Scientist: What is the target, and where does the binder sit on it?

Colleague: It is a RidA family protein from Alphaproteobacteria; the family is best known for clearing reactive enamine and imine intermediates. The stretch we are working with may be one domain of it.

Target sequence: MSEAGRDRLRVTTGAPWEDLVAYRRAVRVGDQVFVAGTVAVDDAGQPFAPGDAGAQASRCLEIIAQALEKAGSHISHVVRTRLFVIDMSLETQRAVGQAHRKVFADFPPACSMIGVAALAGPDFIIEIEADAVIPPGA

Its site combines a helix carrying P16, W17, L20 and V21 with loops at 13–15, 39–47 and 120–124. Much of it is apolar, with acidic spots at D42, D43 and D123.

Scientist: The binder is a nanobody, and this is the first parent.

Starting binder sequence: QVQLVETGGGLVQAGGSLRLSCATSGFKVRYSISGWYRQAPGKERELVASIDLLGFTDYADSVKGRFTISRDNAKNTISLEMNSLKPDDTAVYYCNIEAAWKKGVSNWGQGTQVTVSS

Modelled complex:
């Protein structure tokens, strides 16, 4: 048994990049879960839906939901999202906002949408990170 | 369909140079961890050089300073420039690409023979 306050659950997908740069898909400390910044990749590990900000946002949230489940949490426990977008056009804001609303309408988190100069490659328009707090008795 | 084709192998005298190329299709090398491996007769396959999706490279001690790995995202190729070749570099050389964000998505070429004569 680890001593008080030192135990962490680290969720891995086994992806090679995790070990190479020393990160995990999510880290749980008590009732808090921190999900790593997530870009939209498909089942072959390639960019999902290049050029489609809304589809990429939905895919990011799907991957985040899977990571939360592995940490014993759920997408409805998310209290914070940060949406990093390459292009802050009105079309991007609307498409990303609609994807976010589709997931979070019944449990809206604190949310930031921020324009950034670049992500992991030119096929990614959005990266999302999320923090969750597991409610008591969950 | 992912395909990897190695070219550039052959017979060369010690001290000479070769350039290996790996043409890839069906997979973007930009989003991969890629490498060159080699296997000499009776030995296990070993990593020679790798390049990650940020462009950081790593080399086996035995080739450091003599070999250079590079990636061309536009041509979707991975190359290995081999200089100051030694007989101990004789092996079949394999290109490998691995999806950076997905476990178990890894592809290998059929290999190209490099033979270094003394």
């Amino acid at each position: 048994m680890s001593e008080a306050g030192r135990d962490r659950l680290r969720v891995t997908t086994g992806a090679p990049w995790e070990d190479l740069v020393a990160y995990r898909r999510a880290v749980r400390v008590g009732d808090q879960v921190f999900v790593a910044g997530t870009v939209a990749v498909d089942d072959a590990g390639q960019p999902f839906a290049p050029g489609d900000a809304g589809a990429q946002a939905s895919r990011c949230l799907e991957i985040i939901a899977q990571a939360l489940e592995k940490a014993g949490s759920h997408i409805s426990h998310v209290v914070r999202t940060r949406l990093f977008v390459i292009d802050m056009s009105l079309e991007t804001q609307r498409a990303v906002g609609q994807a976010h609303r589709k997931v979070f309408a019944d449990f809206p988190p604190a949310c930031s949408m921020i324009g950034v100069a670049a992500l992991a490659g030119p096929d990614f328009i959005i990266e999302i990170e999320a923090d969750a707090v597991i409610p008591p008795g969950a | 369909q992912v395909q990897l084709v190695e070219t550039g192998g052959g017979l060369v005298q010690a001290g000479g140079s070769l350039r290996l190329s790996c043409a890839t299709s069906g997979f973007k090398v930009r989003y991969s961890i890629s490498g060159w491996y080699r296997q000499a007769p009776g030995k296990e396959r070993e990593l020679v050089a790798s390049i990650d999706l940020l462009g950081f490279t790593d080399y086996a001690d035995s080739v450091k300073g003599r070999f250079t790995i590079s990636r061309d995202n536009a041509k979707n190729t991975i190359s290995l420039e081999m200089n100051s070749l030694k007989p101990d570099d004789t092996a079949v050389y394999y290109c490998n690409i691995e999806a950076a964000w997905k476990k178990g998505v890894s592809n290998w070429g059929q290999g190209t023979q490099v033979t270094v004569s003394s």

Colleague: Numbering simply runs along each chain, not by an antibody scheme. The structures are computed, and so is every verdict on whether a change helps, hurts or leaves binding alone; nothing here is measured.

Scientist: Start with CDR1. What is the net effect on binding when the parent is altered to Y31L?

Colleague: A large net loss in predicted binding, so the parent stays. Binder Y31 packs on target P47, G121, D123 and F124, and its side chain hydrogen-bonds to D123, backbone included. The model gives no trustworthy placement for L31. Leucine has neither ring nor hydroxyl, which probably matters here.

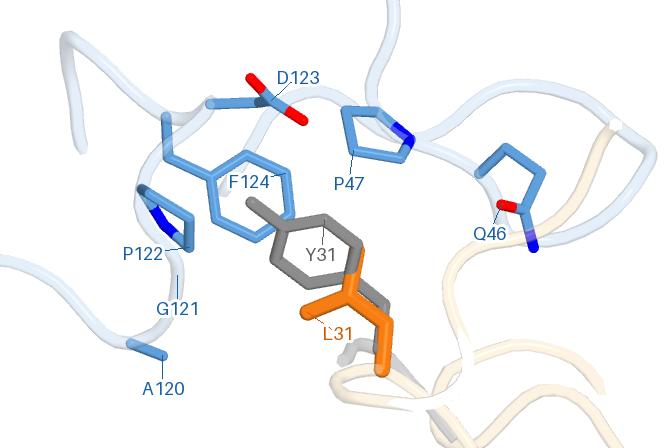
Close-up of Y31L, with the old side chain gray, the new one orange and target residues including P47, G121, D123 and F124 blue. In every panel, a dashed line is a polar contact in that particular model; the text goes by what most predictions agree on, which may be fewer bonds.

Scientist: Next trial: R30Y in CDR1 with K102V in CDR3. Does the pair improve affinity for the target?

Colleague: Yes, predicted affinity improves, and the double variant becomes the parent. R30 only grazes target A120, G121 and P122, whereas Y30 packs firmly on G121 and P122. K102 rests on target D43; V102 reaches D43, A44 and G45. Both changes put a less polar side chain against the target, a plausible reason, but the trial can't divide the credit.

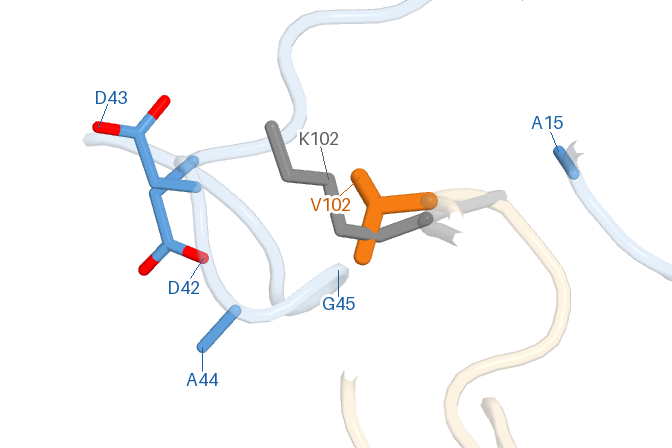
Close-up of K102V beside target residues D43, A44 and G45.

Scientist: I'm deciding whether to order V102F. Does it bind better or worse than the parent?

Colleague: Much worse, by prediction; the parent stands. F102 loses V102's contacts with target D43, A44 and G45. It packs on V41 instead, and its backbone hydrogen-bonds to T13. Nearby, binder A99 gains G45 while W101 loses V41. The larger ring is probably too bulky to sit where valine does.

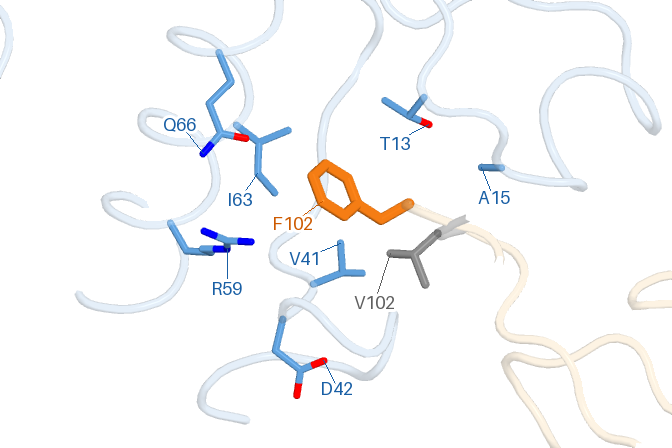
Close-up of V102F, with target residues T13, V41 and D42 among those drawn.

Scientist: And A100V together with V102K: does that variant bind more tightly or more loosely than the parent?

Colleague: More loosely, the model predicts, so it is dropped. V100 keeps the backbone-to-backbone hydrogen bond with target W17 and adds packing there. K102 keeps D43 but loses A44 and G45, and binder I33 loses P16. Swapping an apolar side chain for a charged one at 102 may be the cost, though A100V could share the blame.

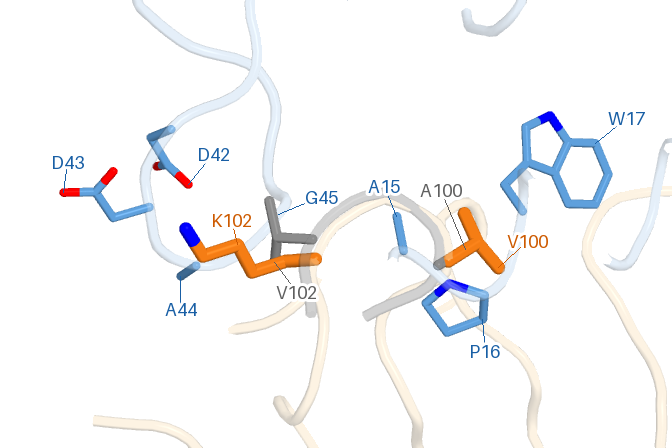
Close-up of V102K and A100V near target residues W17, D43, A44 and G45.

Scientist: Is binding gained or reduced with A99G, also in CDR3?

Colleague: Reduced, on the computed ranking, and the parent is kept. A99 makes only light contact with target P16, A44 and G45; G99 keeps just a light touch on P16. The lost methyl group is small, but it probably contributes something beside A44 and G45.

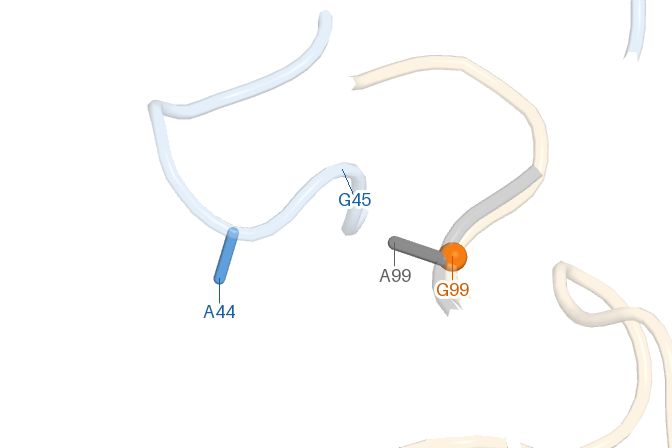
Close-up of A99G, with target residues A44 and G45 drawn.

Scientist: What is the net effect of I33V plus A100R?

Colleague: A large net loss in predicted binding; the parent doesn't change. In the parent, I33 packs on target P16 and L20, and A100 holds its backbone hydrogen bond with W17. Neither V33 nor R100 gets a placement worth reading. Arginine is far larger than alanine and charged, so it is a reasonable suspect, but the two changes weren't separated.

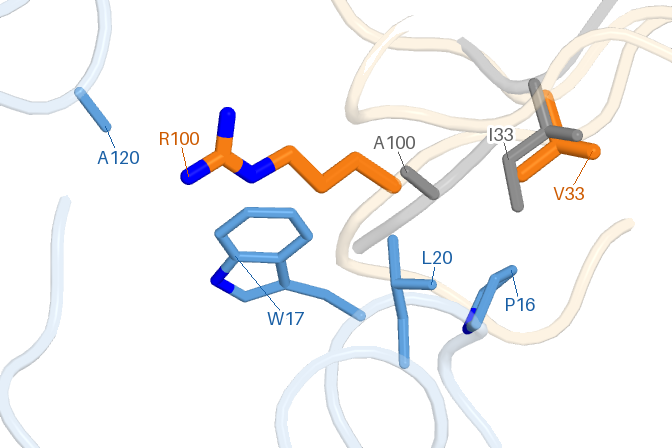
Close-up of A100R and I33V near target residues P16, W17 and L20.

Scientist: Would V102S with V105A improve affinity?

Colleague: No, affinity is predicted to drop, and the parent carries on. S102 gains a side-chain hydrogen bond to the backbone of target D43 and still packs on A44, but loses G45. A105 loses the contact V105 has with A44. Both changes shrink the apolar surface offered to this loop, which may outweigh the new hydrogen bond.

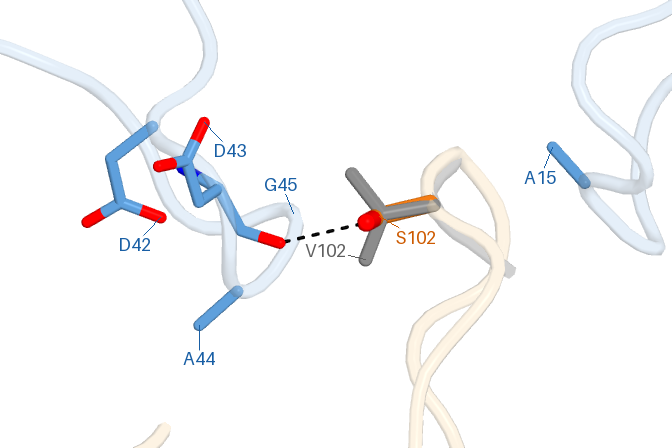
Close-up of V102S beside target residues D43, A44 and G45.

Scientist: I could order Y31V with A99Y. Better or worse than the parent?

Colleague: Much worse, according to the prediction, so the parent stays put. The model can't place V31 or Y99 with confidence, so the new contacts are unreadable. What goes missing is Y31's packing and its hydrogen bonds with target D123. Valine, like leucine, can't replace them, which probably hurts; what A99Y adds to the damage is unknown.

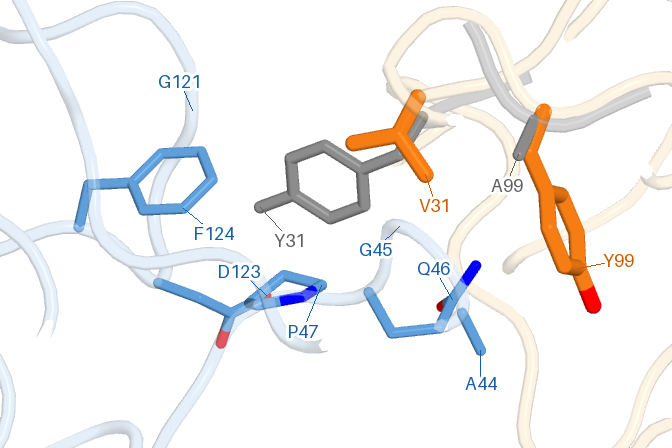
Close-up of Y31V and A99Y, with target residues A44, G45, P47 and D123 among those drawn.

Scientist: Lysine could at least pair with an acid. Does Y31K with L54T bind more tightly or more loosely?

Colleague: Far more loosely, in the model's estimate; the parent holds. Again neither new side chain is placed reliably. Lysine's charge might suit target D123, but it has no aromatic ring to cover P47, G121 and F124. L54T also swaps an apolar residue that packs on W17 for a more polar one, so the fault may be shared.

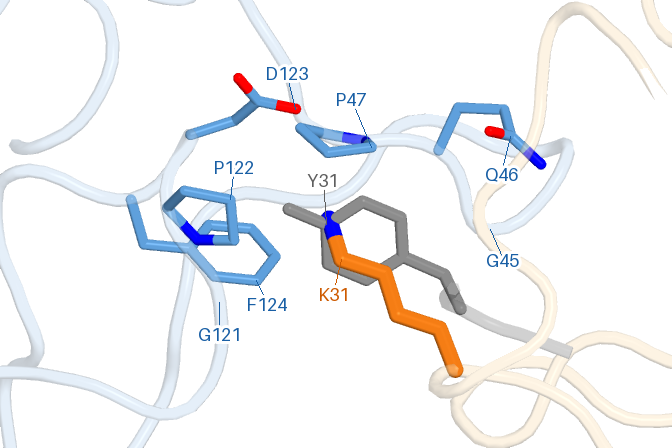
Close-up of Y31K, with target residues P47, G121, D123 and F124 among those drawn.

Scientist: Now the big CDR3 aromatic. Is binding gained or reduced with W101Y?

Colleague: Gained, by prediction, and W101Y joins the parent. Y101 still packs on target W17, V39, V41 and F124. It exchanges W101's packing on A120 for a side-chain hydrogen bond to that residue's backbone. Binder I33 loses its packing on P16 along the way. The likely benefit is a ring that also brings a polar group.

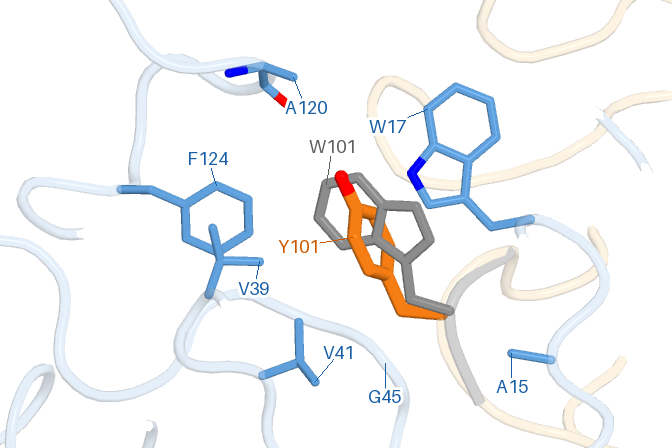
Close-up of W101Y near target residues W17, V39, V41, A120 and F124.

Scientist: From that parent, what is the net effect of Y101F plus V102E?

Colleague: A net loss in predicted binding, so neither change is kept. F101 packs only on target W17 and V41, without the hydrogen bond to A120. E102 touches D43 alone, and two negative charges side by side should repel. I33 regains P16, evidently without making up the difference. Which change costs more isn't resolved.

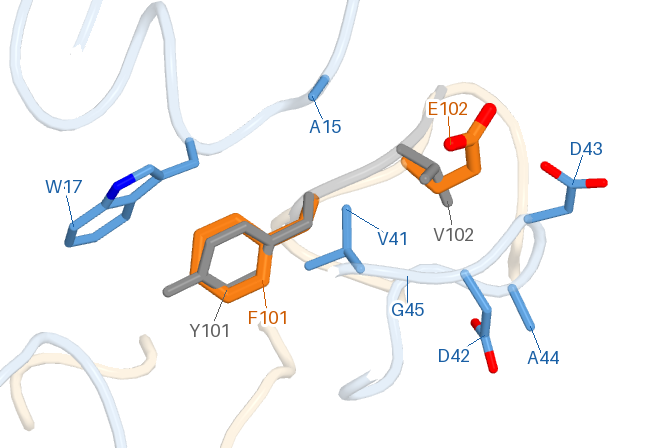
Close-up of Y101F and V102E near target residues W17, V41, D43 and A44.

Scientist: E98 sits at the start of the CDR3 contacts. Does E98P improve affinity?

Colleague: No, predicted affinity falls sharply; the parent remains. P98 loses E98's packing on target P16, and the whole pose shifts. I33, L53 and Y101 all move onto P16, but A100 loses its backbone hydrogen bond with W17, and Y101 leaves W17 and V39. Proline's rigid backbone probably disturbs the loop.

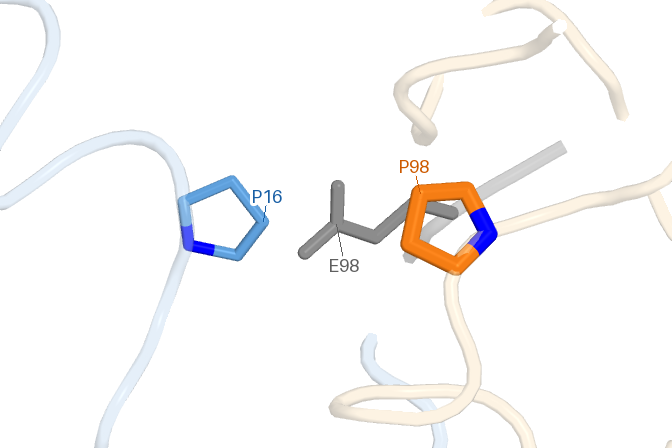
Close-up of E98P beside target residue P16.

Scientist: If I order Y30F with E98K, is it better or worse than the parent?

Colleague: Neither; it is predicted to bind about the same, and the parent is retained. F30 keeps the packing on target G121 and P122, so the ring seems to matter more than the hydroxyl. K98 has no steady contact, having lost P16. That contact looks dispensable, unless the two changes offset each other.

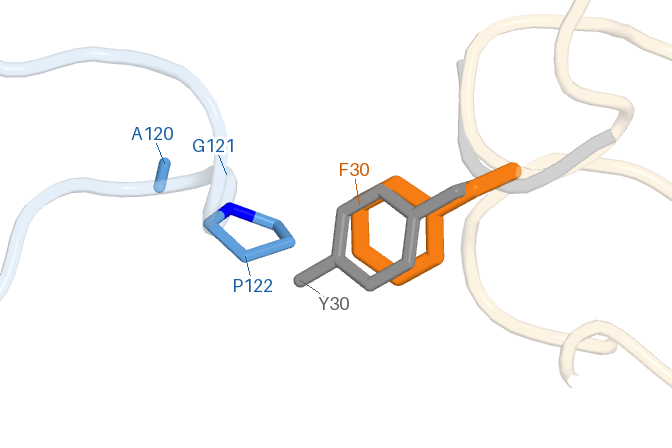
Close-up of Y30F near target residues A120, G121 and P122.

Scientist: Does A100G bind more tightly or more loosely?

Colleague: Neither; the model has it binding about as well, so the parent stays. G100 keeps the hydrogen bond with target W17, which runs backbone to backbone and so doesn't need alanine's side chain. Around it, I33 and L53 gain P16, L54 gains L20 and D52 loses L20, with no clear net benefit.

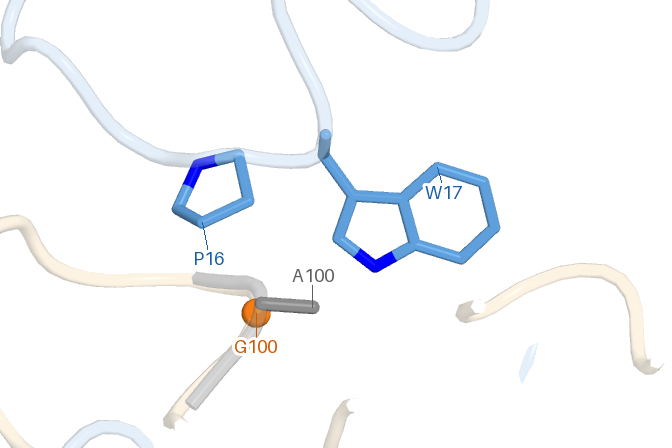
Close-up of A100G beside target residues P16 and W17.

Scientist: Is binding gained or reduced with K28I and V102M together?

Colleague: Reduced, the prediction says, and the parent is kept. I28 retains the backbone hydrogen bond to target Q46 and packs on P47, but K28's salt bridge with D123 is gone. M102 keeps only D43, losing A44 and G45, and Y101 loses F124. Losing a positive charge beside an acid is a likely cost, but V102M may weigh as much.

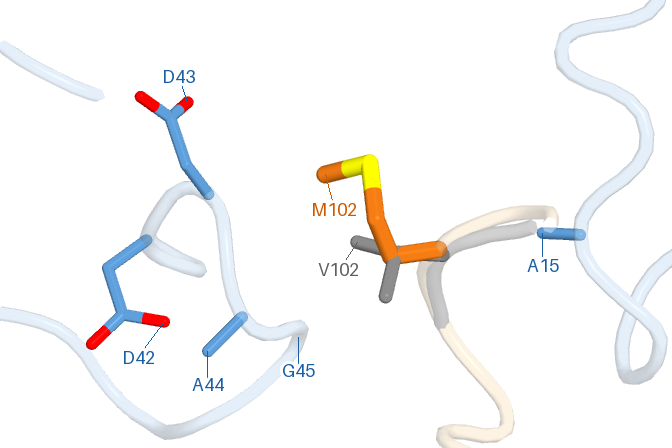
Close-up of V102M beside target residues D43, A44 and G45.

Scientist: What is the net effect of L54V in CDR2?

Colleague: No net effect is predicted, so the parent is unchanged. V54 still packs on target W17, and both side chains are apolar, which probably explains the tolerance. Elsewhere I33 gains L20, D52 loses L20, and Y101 loses V39 and F124. Those losses don't show in the ranking, and the contacts don't say why.

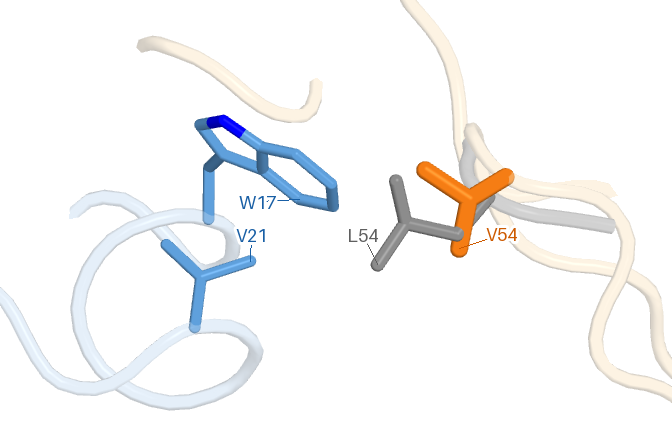
Close-up of L54V near target residues W17 and V21.

Scientist: Does E98D with Y101W improve affinity?

Colleague: No, affinity is predicted to drop, and the parent stays. D98 loses target P16. W101 packs on W17, V39, V41 and A120, but gives up F124 and the hydrogen bond to A120's backbone. E98K lost the same P16 contact in a variant that held level, so Y101W is the likelier culprit, though not proven.

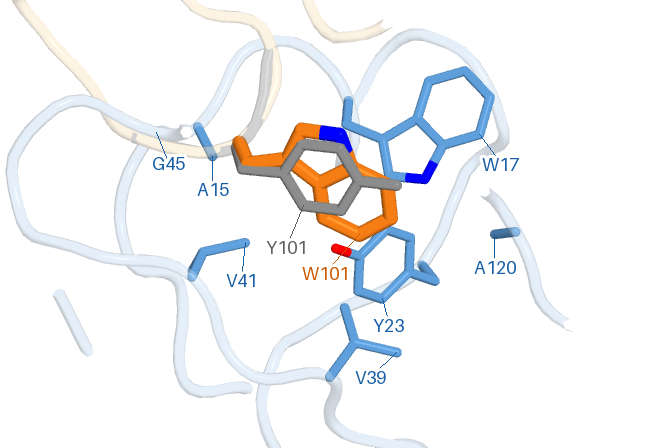
Close-up of Y101W near target residues W17, V39, V41 and A120.

Scientist: Then V29I with I33L. If I order it, better or worse than the parent?

Colleague: Better, by prediction, and it becomes the parent. L33 packs on target P16, which I33 only brushes. Residue 29 has no steady target contact before or after. The firmer apolar contact may help, but A100G restored I33's packing on P16 without a gain, so that isn't the whole explanation. V29I may contribute in a way the contacts don't show.

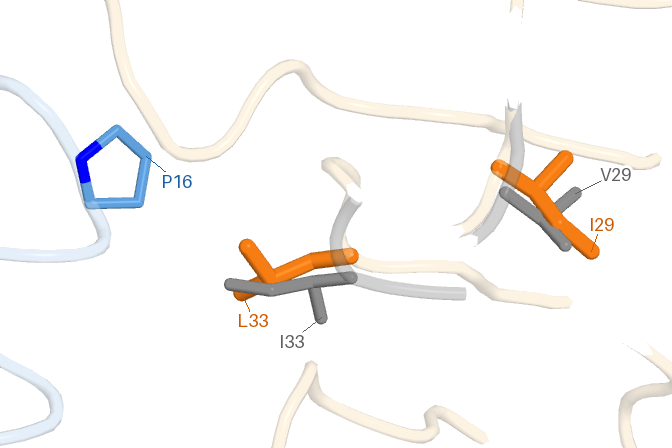
Close-up of I33L and V29I beside target residue P16.

Scientist: So which design finishes on top?

Colleague: That one. It differs from the starting binder by V29I, R30Y, I33L, W101Y and K102V, and is predicted to bind far better than it.

Final binder sequence: QVQLVETGGGLVQAGGSLRLSCATSGFKIYYSLSGWYRQAPGKERELVASIDLLGFTDYADSVKGRFTISRDNAKNTISLEMNSLKPDDTAVYYCNIEAAYVKGVSNWGQGTQVTVSS

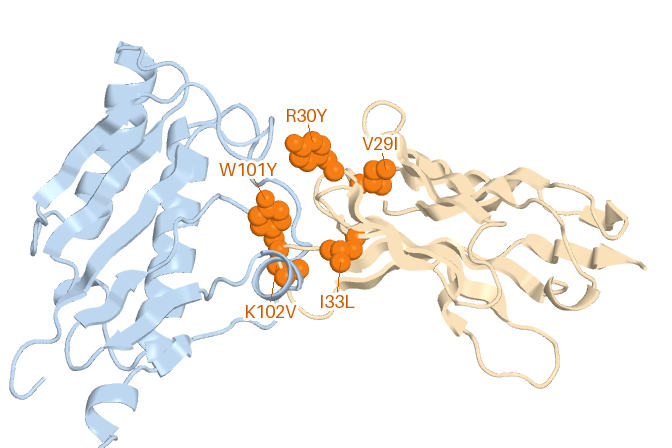
The whole final complex, target pale blue and binder pale orange, with side chains that differ from the start as orange spheres.

Scientist: What does this target want from a binder?

Colleague: The predictions favor an aromatic with a hydroxyl at binder 31, against target P47, G121, F124 and D123. Leucine fails there alone, and valine and lysine fail in pairs. At 101 they favor tyrosine, which packs among W17, V39 and V41 and hydrogen-bonds to A120's backbone in some models; tryptophan ranks lower, and phenylalanine was tried only alongside V102E.

Scientist: And position 102?

Colleague: Valine, compact and apolar, against D43, A44 and G45. Phenylalanine alone is much worse; lysine, serine, glutamate and methionine all rank lower, each with a second change. Next door, keep alanine at 99 rather than glycine. At 100, alanine or glycine serves, since the bond to W17 is backbone-made; bulkier residues look risky, though never tested alone.

Scientist: The rest?

Colleague: An aromatic at 30 for G121 and P122, and an apolar residue at 54 for W17: leucine or valine. Leucine at 33 is favored for P16, with credit shared with V29I. Keeping lysine at 28 near D123 and valine at 105 near A44 is sensible but less certain, as each was changed only in a pair. Above all, avoid proline at 98, and don't trade away Y31.